Target: DUF5666 domain-containing protein, a bacterial protein that may be shown here as a single domain: MRRALAIASALILPSAAFAHHSAIRFDLTIRDNRVSGIVKEWEPANPHTKIVLEITDEKGTRDVEFEGHSRNNYYRGGWRDGMVKVGDKITLIAAPTRDGSDGGYALGVITADGTRF

Starting nanobody, with both chains numbered sequentially from the first residue shown: QVKLEESGGGSVQTGGSLRLTCAASGRTEGIFVMGWFRQAPGKEREFVSGIFVEPGRTGYADSVKGRFTISRDNAKNTVDLQMNSLKPEDTAIYYCAAYALDYGTDPGEIEVYWGQGTQVTVSS

The predicted pose of the binder on its target:
Amino acid sequence: MRRALAIASALILPSAAFAHHSAIRFDLTIRDNRVSGIVKEWEPANPHTKIVLEITDEKGTRDVEFEGHSRNNYYRGGWRDGMVKVGDKITLIAAPTRDGSDGGYALGVITADGTRF
Amino acid sequence: QVKLEESGGGSVQTGGSLRLTCAASGRTEGIFVMGWFRQAPGKEREFVSGIFVEPGRTGYADSVKGRFTISRDNAKNTVDLQMNSLKPEDTAIYYCAAYALDYGTDPGEIEVYWGQGTQVTVSS
């Protein structure tokens, strides 16, 4: 049986300077970690997309920021404007942080209707 | 398919330097991260350093931070790992890795490609 792992940490959002120093802080070798939540922000951008999900797990309900592929790379994978909206329940295939803190890198996105990009 | 070829390994004394190069060939258009892992005898393969193809943002394992520098040639599908102030504990086989997006039949999937490895030996 597959289990959804939600990673919880007190560190919600690293600063830009902190993120720079830990830029490859994600364990990209883990490709089967799934995180579901309600979209609070979806900001496709180059070089990387900002995603914020409201997540509920044993540590409570909180907003968690994820980094995702560039706008261009999601578009090449089939993403189009309107497919992800604030309030949607989506699942991320998210490479976790190496230190177990909140966050991850969204290798893939599964929309509420099951479309994957 | 992506093929990765490492070069630049060898033997040096403690405090020395080496520069590793990884060249990617084949279907490289989907590569979004390249990096280096290493494996010492009897240990698991561990992350060393990685670089996002765009915008060139880098990351390092704590054990190598400040001593190793990863860089990418913007015109080529190559990454280098400059290894300075080498220590005996850096002795390992170093593997290049490339993470590539699959835009074809499996959107949202990635492929991971590995090189064959290059030996780095640091003597006391």

All the structures here are models, and each substitution's effect was inferred by comparing how favorable the predicted interfaces look, not by measuring binding.

### Round 1: R57Y/T58F

Two neighboring CDR2 residues of the starting nanobody, which serves as the first baseline, change together: R57 becomes tyrosine and T58 becomes phenylalanine. The pair is predicted to impair binding. In the baseline, the binder's R57 lies against the target's A23 and forms a salt bridge with E67. Y57 keeps A23 and adds H48, but it carries no positive charge to pair with E67, and losing that pairing probably contributes to the drop. T58 has only slight contact with A23 and I24, and F58 does little more, grazing H21 and S22 as well. The baseline stays as it was.

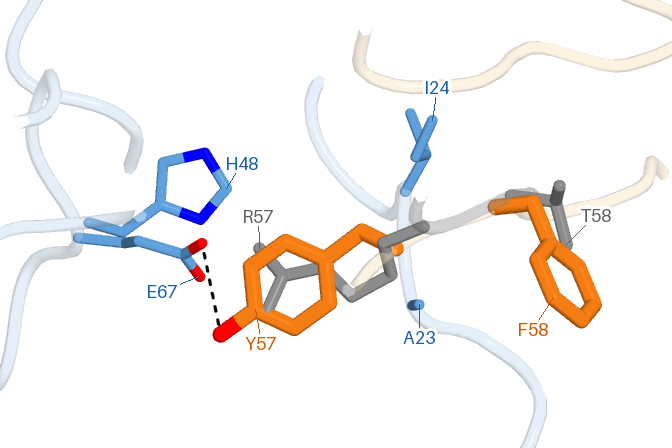
Close-up of R57Y/T58F, with the old side chains in gray, the new ones in orange and the target's A23, I24, H48 and E67 in blue. Only one of the repeated predictions is pictured each time, with dashes for its possible hydrogen bonds; the discussion ignores those that don't recur across predictions.

### Round 2: F32N/T58W

Here F32 in CDR1 becomes asparagine and T58 in CDR2 becomes tryptophan. Together they are computed to be strongly unfavorable. The baseline's F32 rests on the target's H69 and Y105, and T58 only grazes A23 and I24. With both changes in place, the model no longer settles on a reliable placement of the nanobody, so no new contacts can be read. Swapping a large aromatic ring for a small polar side chain is a plausible cause, though T58W could share the blame. Neither substitution is kept.

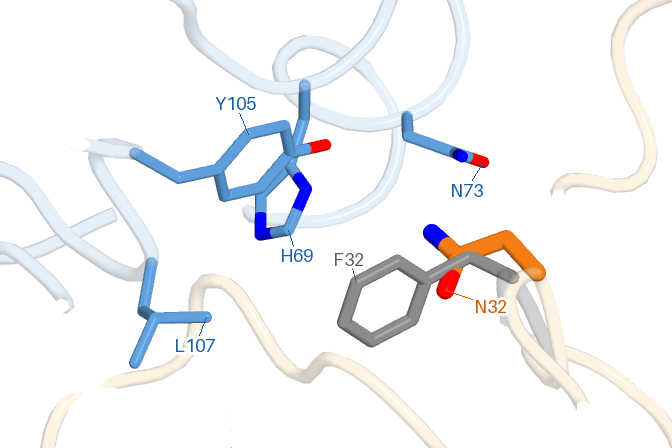
Close-up of F32N, laid onto the earlier design's pose, with the target's H69, N73, Y105 and L107.

### Round 3: L101Q

A single substitution in CDR3 turns L101 into glutamine, and it is predicted to be damaging. L101 sits against the target's H69 and N73; Q101 holds on to H69 but loses N73. Elsewhere, the binder's Y103 gains contact with G77, while F47 lets go of R98 and R57 lets go of A23. The likely problem is a polar amide where a nonpolar side chain had been. L101 remains in the baseline.

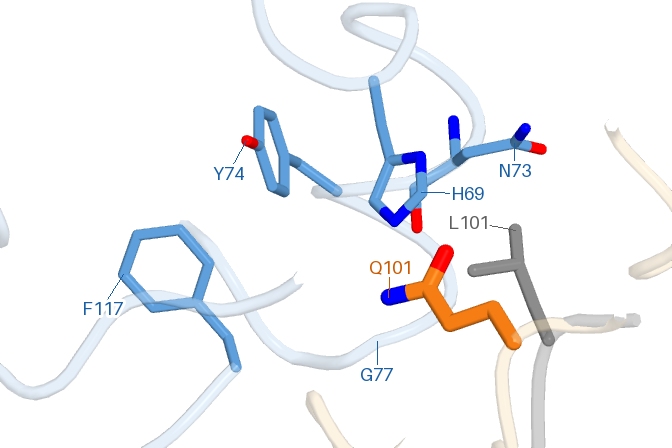
Close-up of L101Q with the target's H69, N73, Y74, G77 and F117.

### Round 4: P55S/I110V

P55 in CDR2 becomes serine, and I110 in CDR3 becomes valine. This pair is predicted to improve binding, and both substitutions are carried into the new baseline. The direct contacts hardly move: S55 still lies on the target's P47, and V110 keeps its backbone hydrogen bond to R31 as well as its packing against R31 and L107. The visible gain is next door, where the binder's E54 now hydrogen-bonds to S70. That extra polar contact may explain the improvement, but the two substitutions were not tested apart.

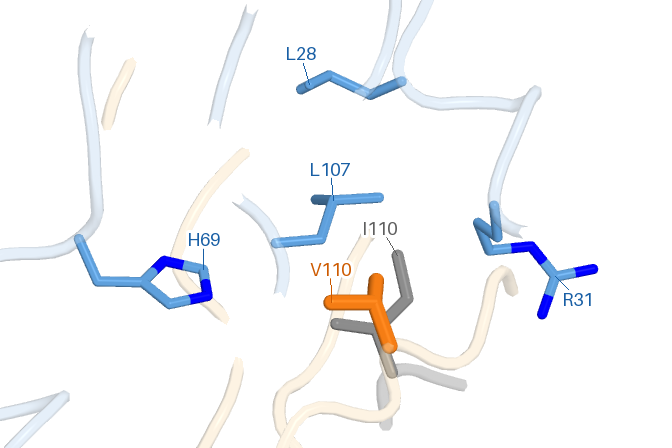
Close-up of I110V with the target's L28, R31, H69 and L107.

### Round 5: G108N

In CDR3, G108 is replaced by asparagine. The change is computed to be unfavorable. G108 has no side chain and only brushes the target's L107, G108, R116 and F117. N108 reaches I93 instead, and the neighboring E109 of the binder loses its salt bridge with R116. A polar side chain against the nonpolar I93 is a poor trade for a charge pair, which probably accounts for the result. The baseline keeps its glycine.

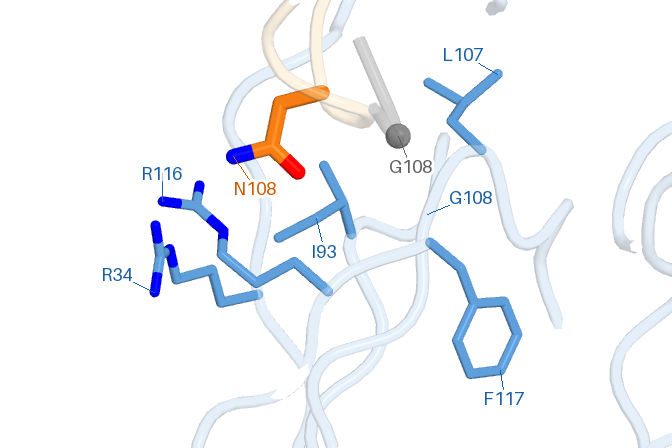
Close-up of G108N with the target's R34, I93, L107, G108, R116 and F117.

### Round 6: E29D

E29, in CDR1, is shortened by one carbon to aspartate. Binding is expected to stay about the same, so the substitution is tolerated but not adopted. E29 has no consistent partner on the target, whereas D29 is modelled in a salt bridge with R76. Why this new charge pair brings no predicted benefit is not clear from the contacts.

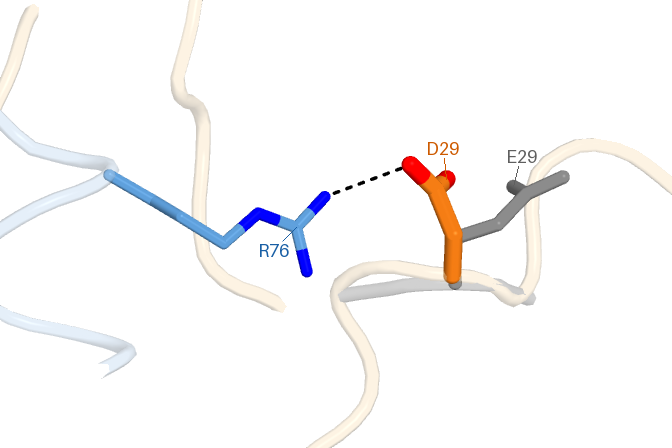
Close-up of E29D with the target's R76.

### Round 7: F32S/G50M

F32 is changed again, this time to serine, alongside G50M in CDR2. The combination is predicted to be severely damaging. As in round 2, the modelled complex loses any dependable arrangement, so the contacts of S32 and M50 cannot be described. What the baseline had is clear: F32 against the target's H69 and Y105, and G50 lightly touching I24. Losing the aromatic ring is again a reasonable suspect, but a bulky methionine in place of glycine may also contribute. The baseline is unchanged.

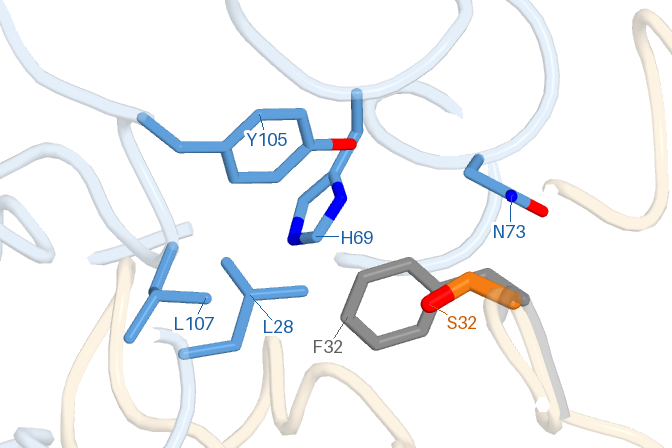
Close-up of F32S, laid onto the earlier design's pose, with the target's L28, H69, N73, Y105 and L107.

### Round 8: F52L/P107G

F52 in CDR2 becomes leucine while P107 in CDR3 becomes glycine. The result is computed to be highly unfavorable. F52 packs against the target's I24, H48 and Y105; L52 keeps I24 and Y105 but loses H48. G107 preserves the backbone hydrogen bond that P107 makes to R116, and the binder's F32 even gains contact with L107. The smaller, non-aromatic side chain at 52 may weaken the packing, yet one lost contact seems little to explain so large a drop, and P107G cannot be ruled out. Both original residues stay.

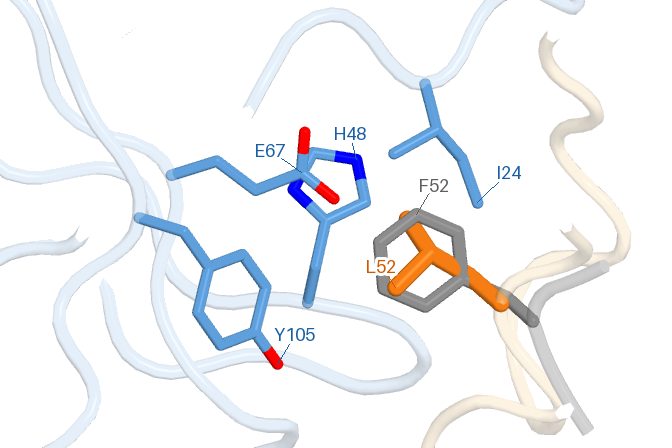
Close-up of F52L with the target's I24, H48, E67 and Y105.

### Round 9: E111R

E111, in CDR3, has its charge reversed by substitution with arginine. This is predicted to be tolerated, with no real change in binding. Both E111 and R111 do no more than skim the target's R31, and such slight contact probably leaves the charge little influence. The baseline retains E111.

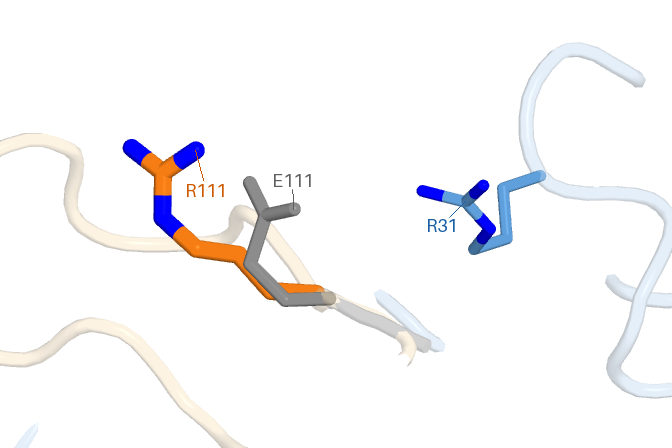
Close-up of E111R with the target's R31.

### Round 10: L101H/G108Y

Two CDR3 positions seen earlier change together, L101 to histidine and G108 to tyrosine. They are predicted to impair binding. H101 keeps the contacts with the target's H69 and N73 and adds a hydrogen bond to N73. Y108 packs against G77, but the surroundings suffer: the binder's F37 leaves T29, E109 loses its salt bridge with R116, and V110 no longer packs on R31. A large side chain in place of glycine may be what disturbs these neighbors, although the pair cannot be separated. Neither is carried forward.

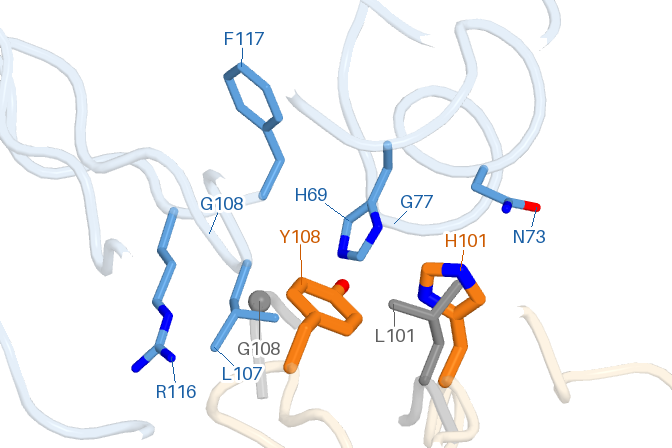
Close-up of L101H/G108Y with the target's H69, N73, G77, L107, G108, R116 and F117.

### Round 11: E54H/S55T

In CDR2, E54 becomes histidine and S55 becomes threonine. The pair is computed to be strongly unfavorable. T55 stays on the target's P47, just as S55 does. E54, by contrast, packs on P47 and hydrogen-bonds to S70, and H54 has no lasting contact with the target at all. Loss of the acidic side chain's interactions is the likelier reason, though S55T was not tested alone. E54 and S55 remain.

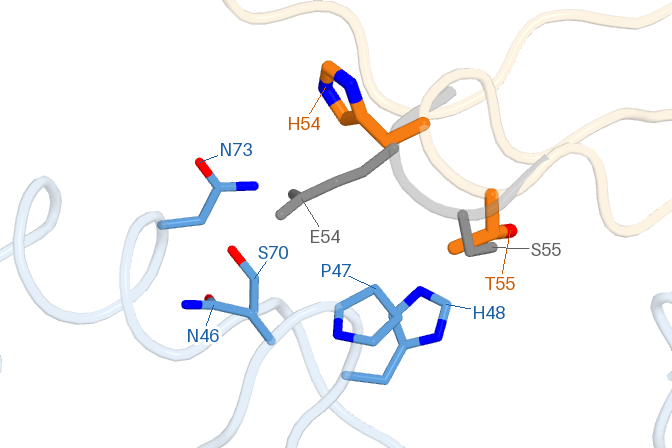
Close-up of E54H/S55T with the target's N46, P47, H48, S70 and N73.

### Round 12: D106K/V112I

Two more CDR3 substitutions come together: D106 to lysine and V112 to isoleucine. They are predicted to be advantageous, and both enter the baseline. Neither D106 nor K106 has a settled contact with the target. V112 packs on R31, while the slightly larger I112 covers T29 as well. That added nonpolar contact may help, but the share owed to D106K is unknown.

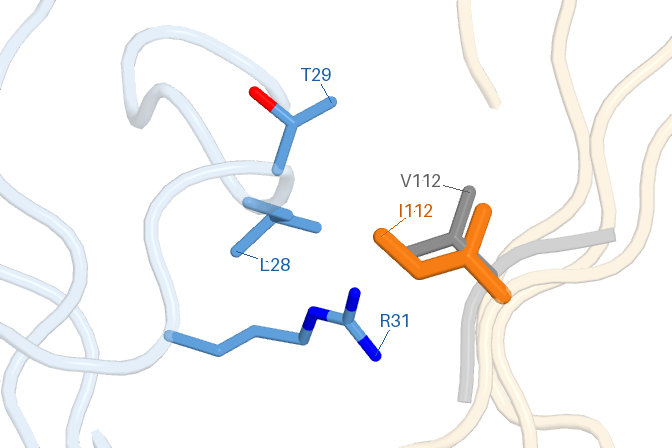
Close-up of V112I with the target's L28, T29 and R31.

### Round 13: F32Y

F32 now becomes tyrosine, with nothing else altered. Even this close relative is predicted to be damaging. Y32 still lies on the target's H69 and Y105, and the binder's R57 gains contact with S22. Since the ring and its contacts survive, the added polar hydroxyl is the probable cost. The baseline keeps phenylalanine.

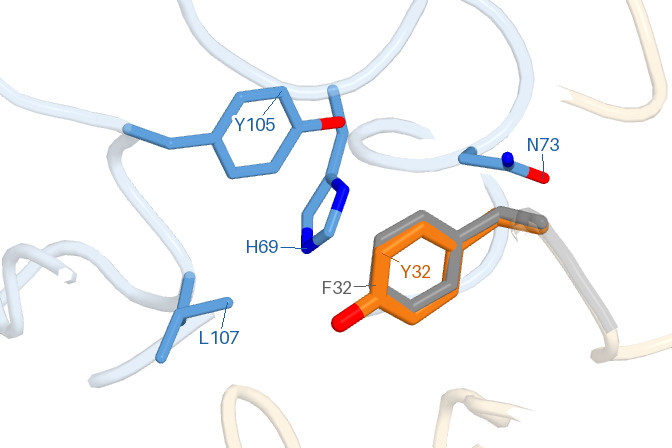
Close-up of F32Y with the target's H69, N73, Y105 and L107.

### Round 14: V33H

Next to F32 in CDR1, V33 is replaced by histidine. The substitution is computed to be favorable, and H33 joins the baseline. Both side chains pack on the target's L28, and no other contact is seen to change, so the contacts do not explain the gain.

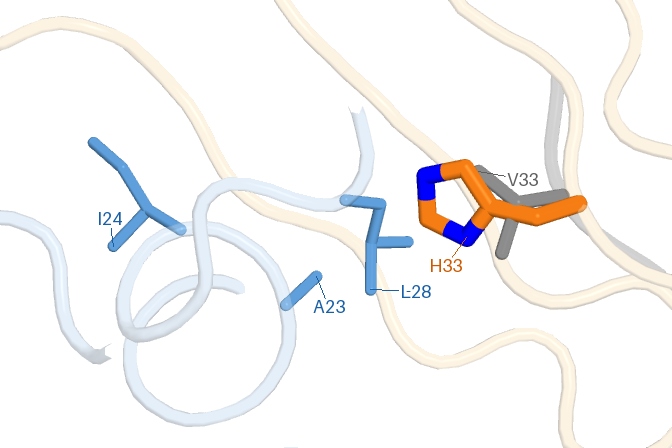
Close-up of V33H with the target's A23, I24 and L28.

### Round 15: L101A/Y103F

In CDR3, L101 is cut back to alanine and Y103 loses its hydroxyl to become phenylalanine. Taken together, they are predicted to leave binding about where it was. A101 only grazes the target's H69, having given up N73. F103 cannot keep Y103's hydrogen bond to N73, but it packs on N73 and R76. The binder's P107 gains R116, while R57 loses a hydrogen bond to H48 and G108 loses a backbone hydrogen bond to R116. The aromatic packing kept at 103 may offset some of these losses. The baseline does not change.

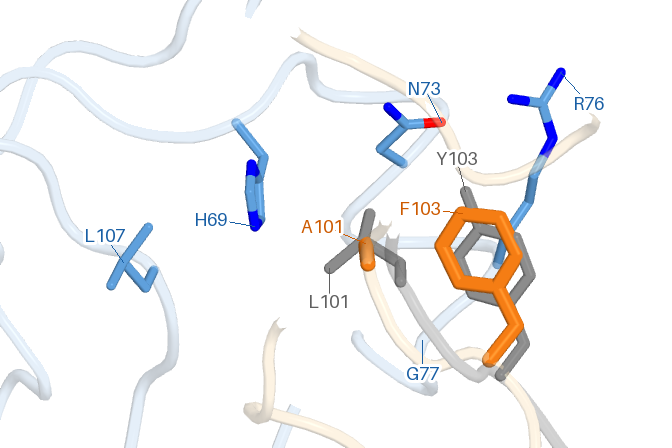
Close-up of L101A/Y103F with the target's H69, N73, R76, G77 and L107.

### Round 16: F32W

The last substitution at F32 is tryptophan. It is predicted to be tolerated, neither better nor worse than phenylalanine. W32 keeps the target's H69 and Y105 and spreads onto L28 and L107, while the binder's R57 loses its hydrogen bond to H48. The wider nonpolar surface and the lost polar contact may roughly cancel. F32 stays.

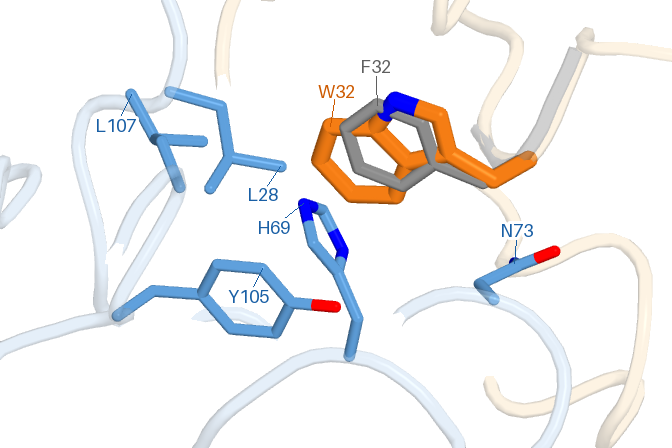
Close-up of F32W with the target's L28, H69, N73, Y105 and L107.

### The final design

The best design is the baseline from round 14, which carries V33H, P55S, D106K, I110V and V112I. It is predicted to be far better than the starting nanobody, and its interface is modelled with confidence.

Final nanobody: QVKLEESGGGSVQTGGSLRLTCAASGRTEGIFHMGWFRQAPGKEREFVSGIFVESGRTGYADSVKGRFTISRDNAKNTVDLQMNSLKPEDTAIYYCAAYALDYGTKPGEVEIYWGQGTQVTVSS

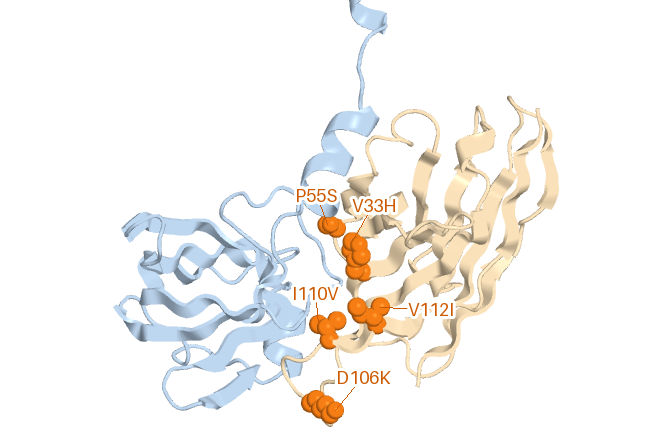
The whole final complex, with the target in pale blue, the binder in pale orange and the side chains that differ from the start as orange spheres.

### What this target wants from a binder

The predictions favor a large, nonpolar aromatic side chain at 32, facing the target's H69 and Y105. Phenylalanine and tryptophan serve equally well, tyrosine is worse, and the small polar replacements fail badly, though always in company with another change. F52 probably plays a similar role against I24, H48 and Y105, but its only test also altered P107.

Around this aromatic center, charge and polarity matter. The predictions favor keeping R57, which pairs with the target's E67, and E54, which hydrogen-bonds to S70; both were tested only in pairs. Position 55 needs only something small against P47, and serine does well there.

In CDR3, modest nonpolar side chains suit 110 and 112, beside T29, R31 and L107. Glutamine at 101 is best avoided, whereas alanine appears acceptable when combined with Y103F. Position 108 is best left as glycine, since both larger residues tried there coincide with poorer predictions. Histidine at 33 is favored for reasons the contacts do not reveal, and positions 29 and 111 seem to have little influence.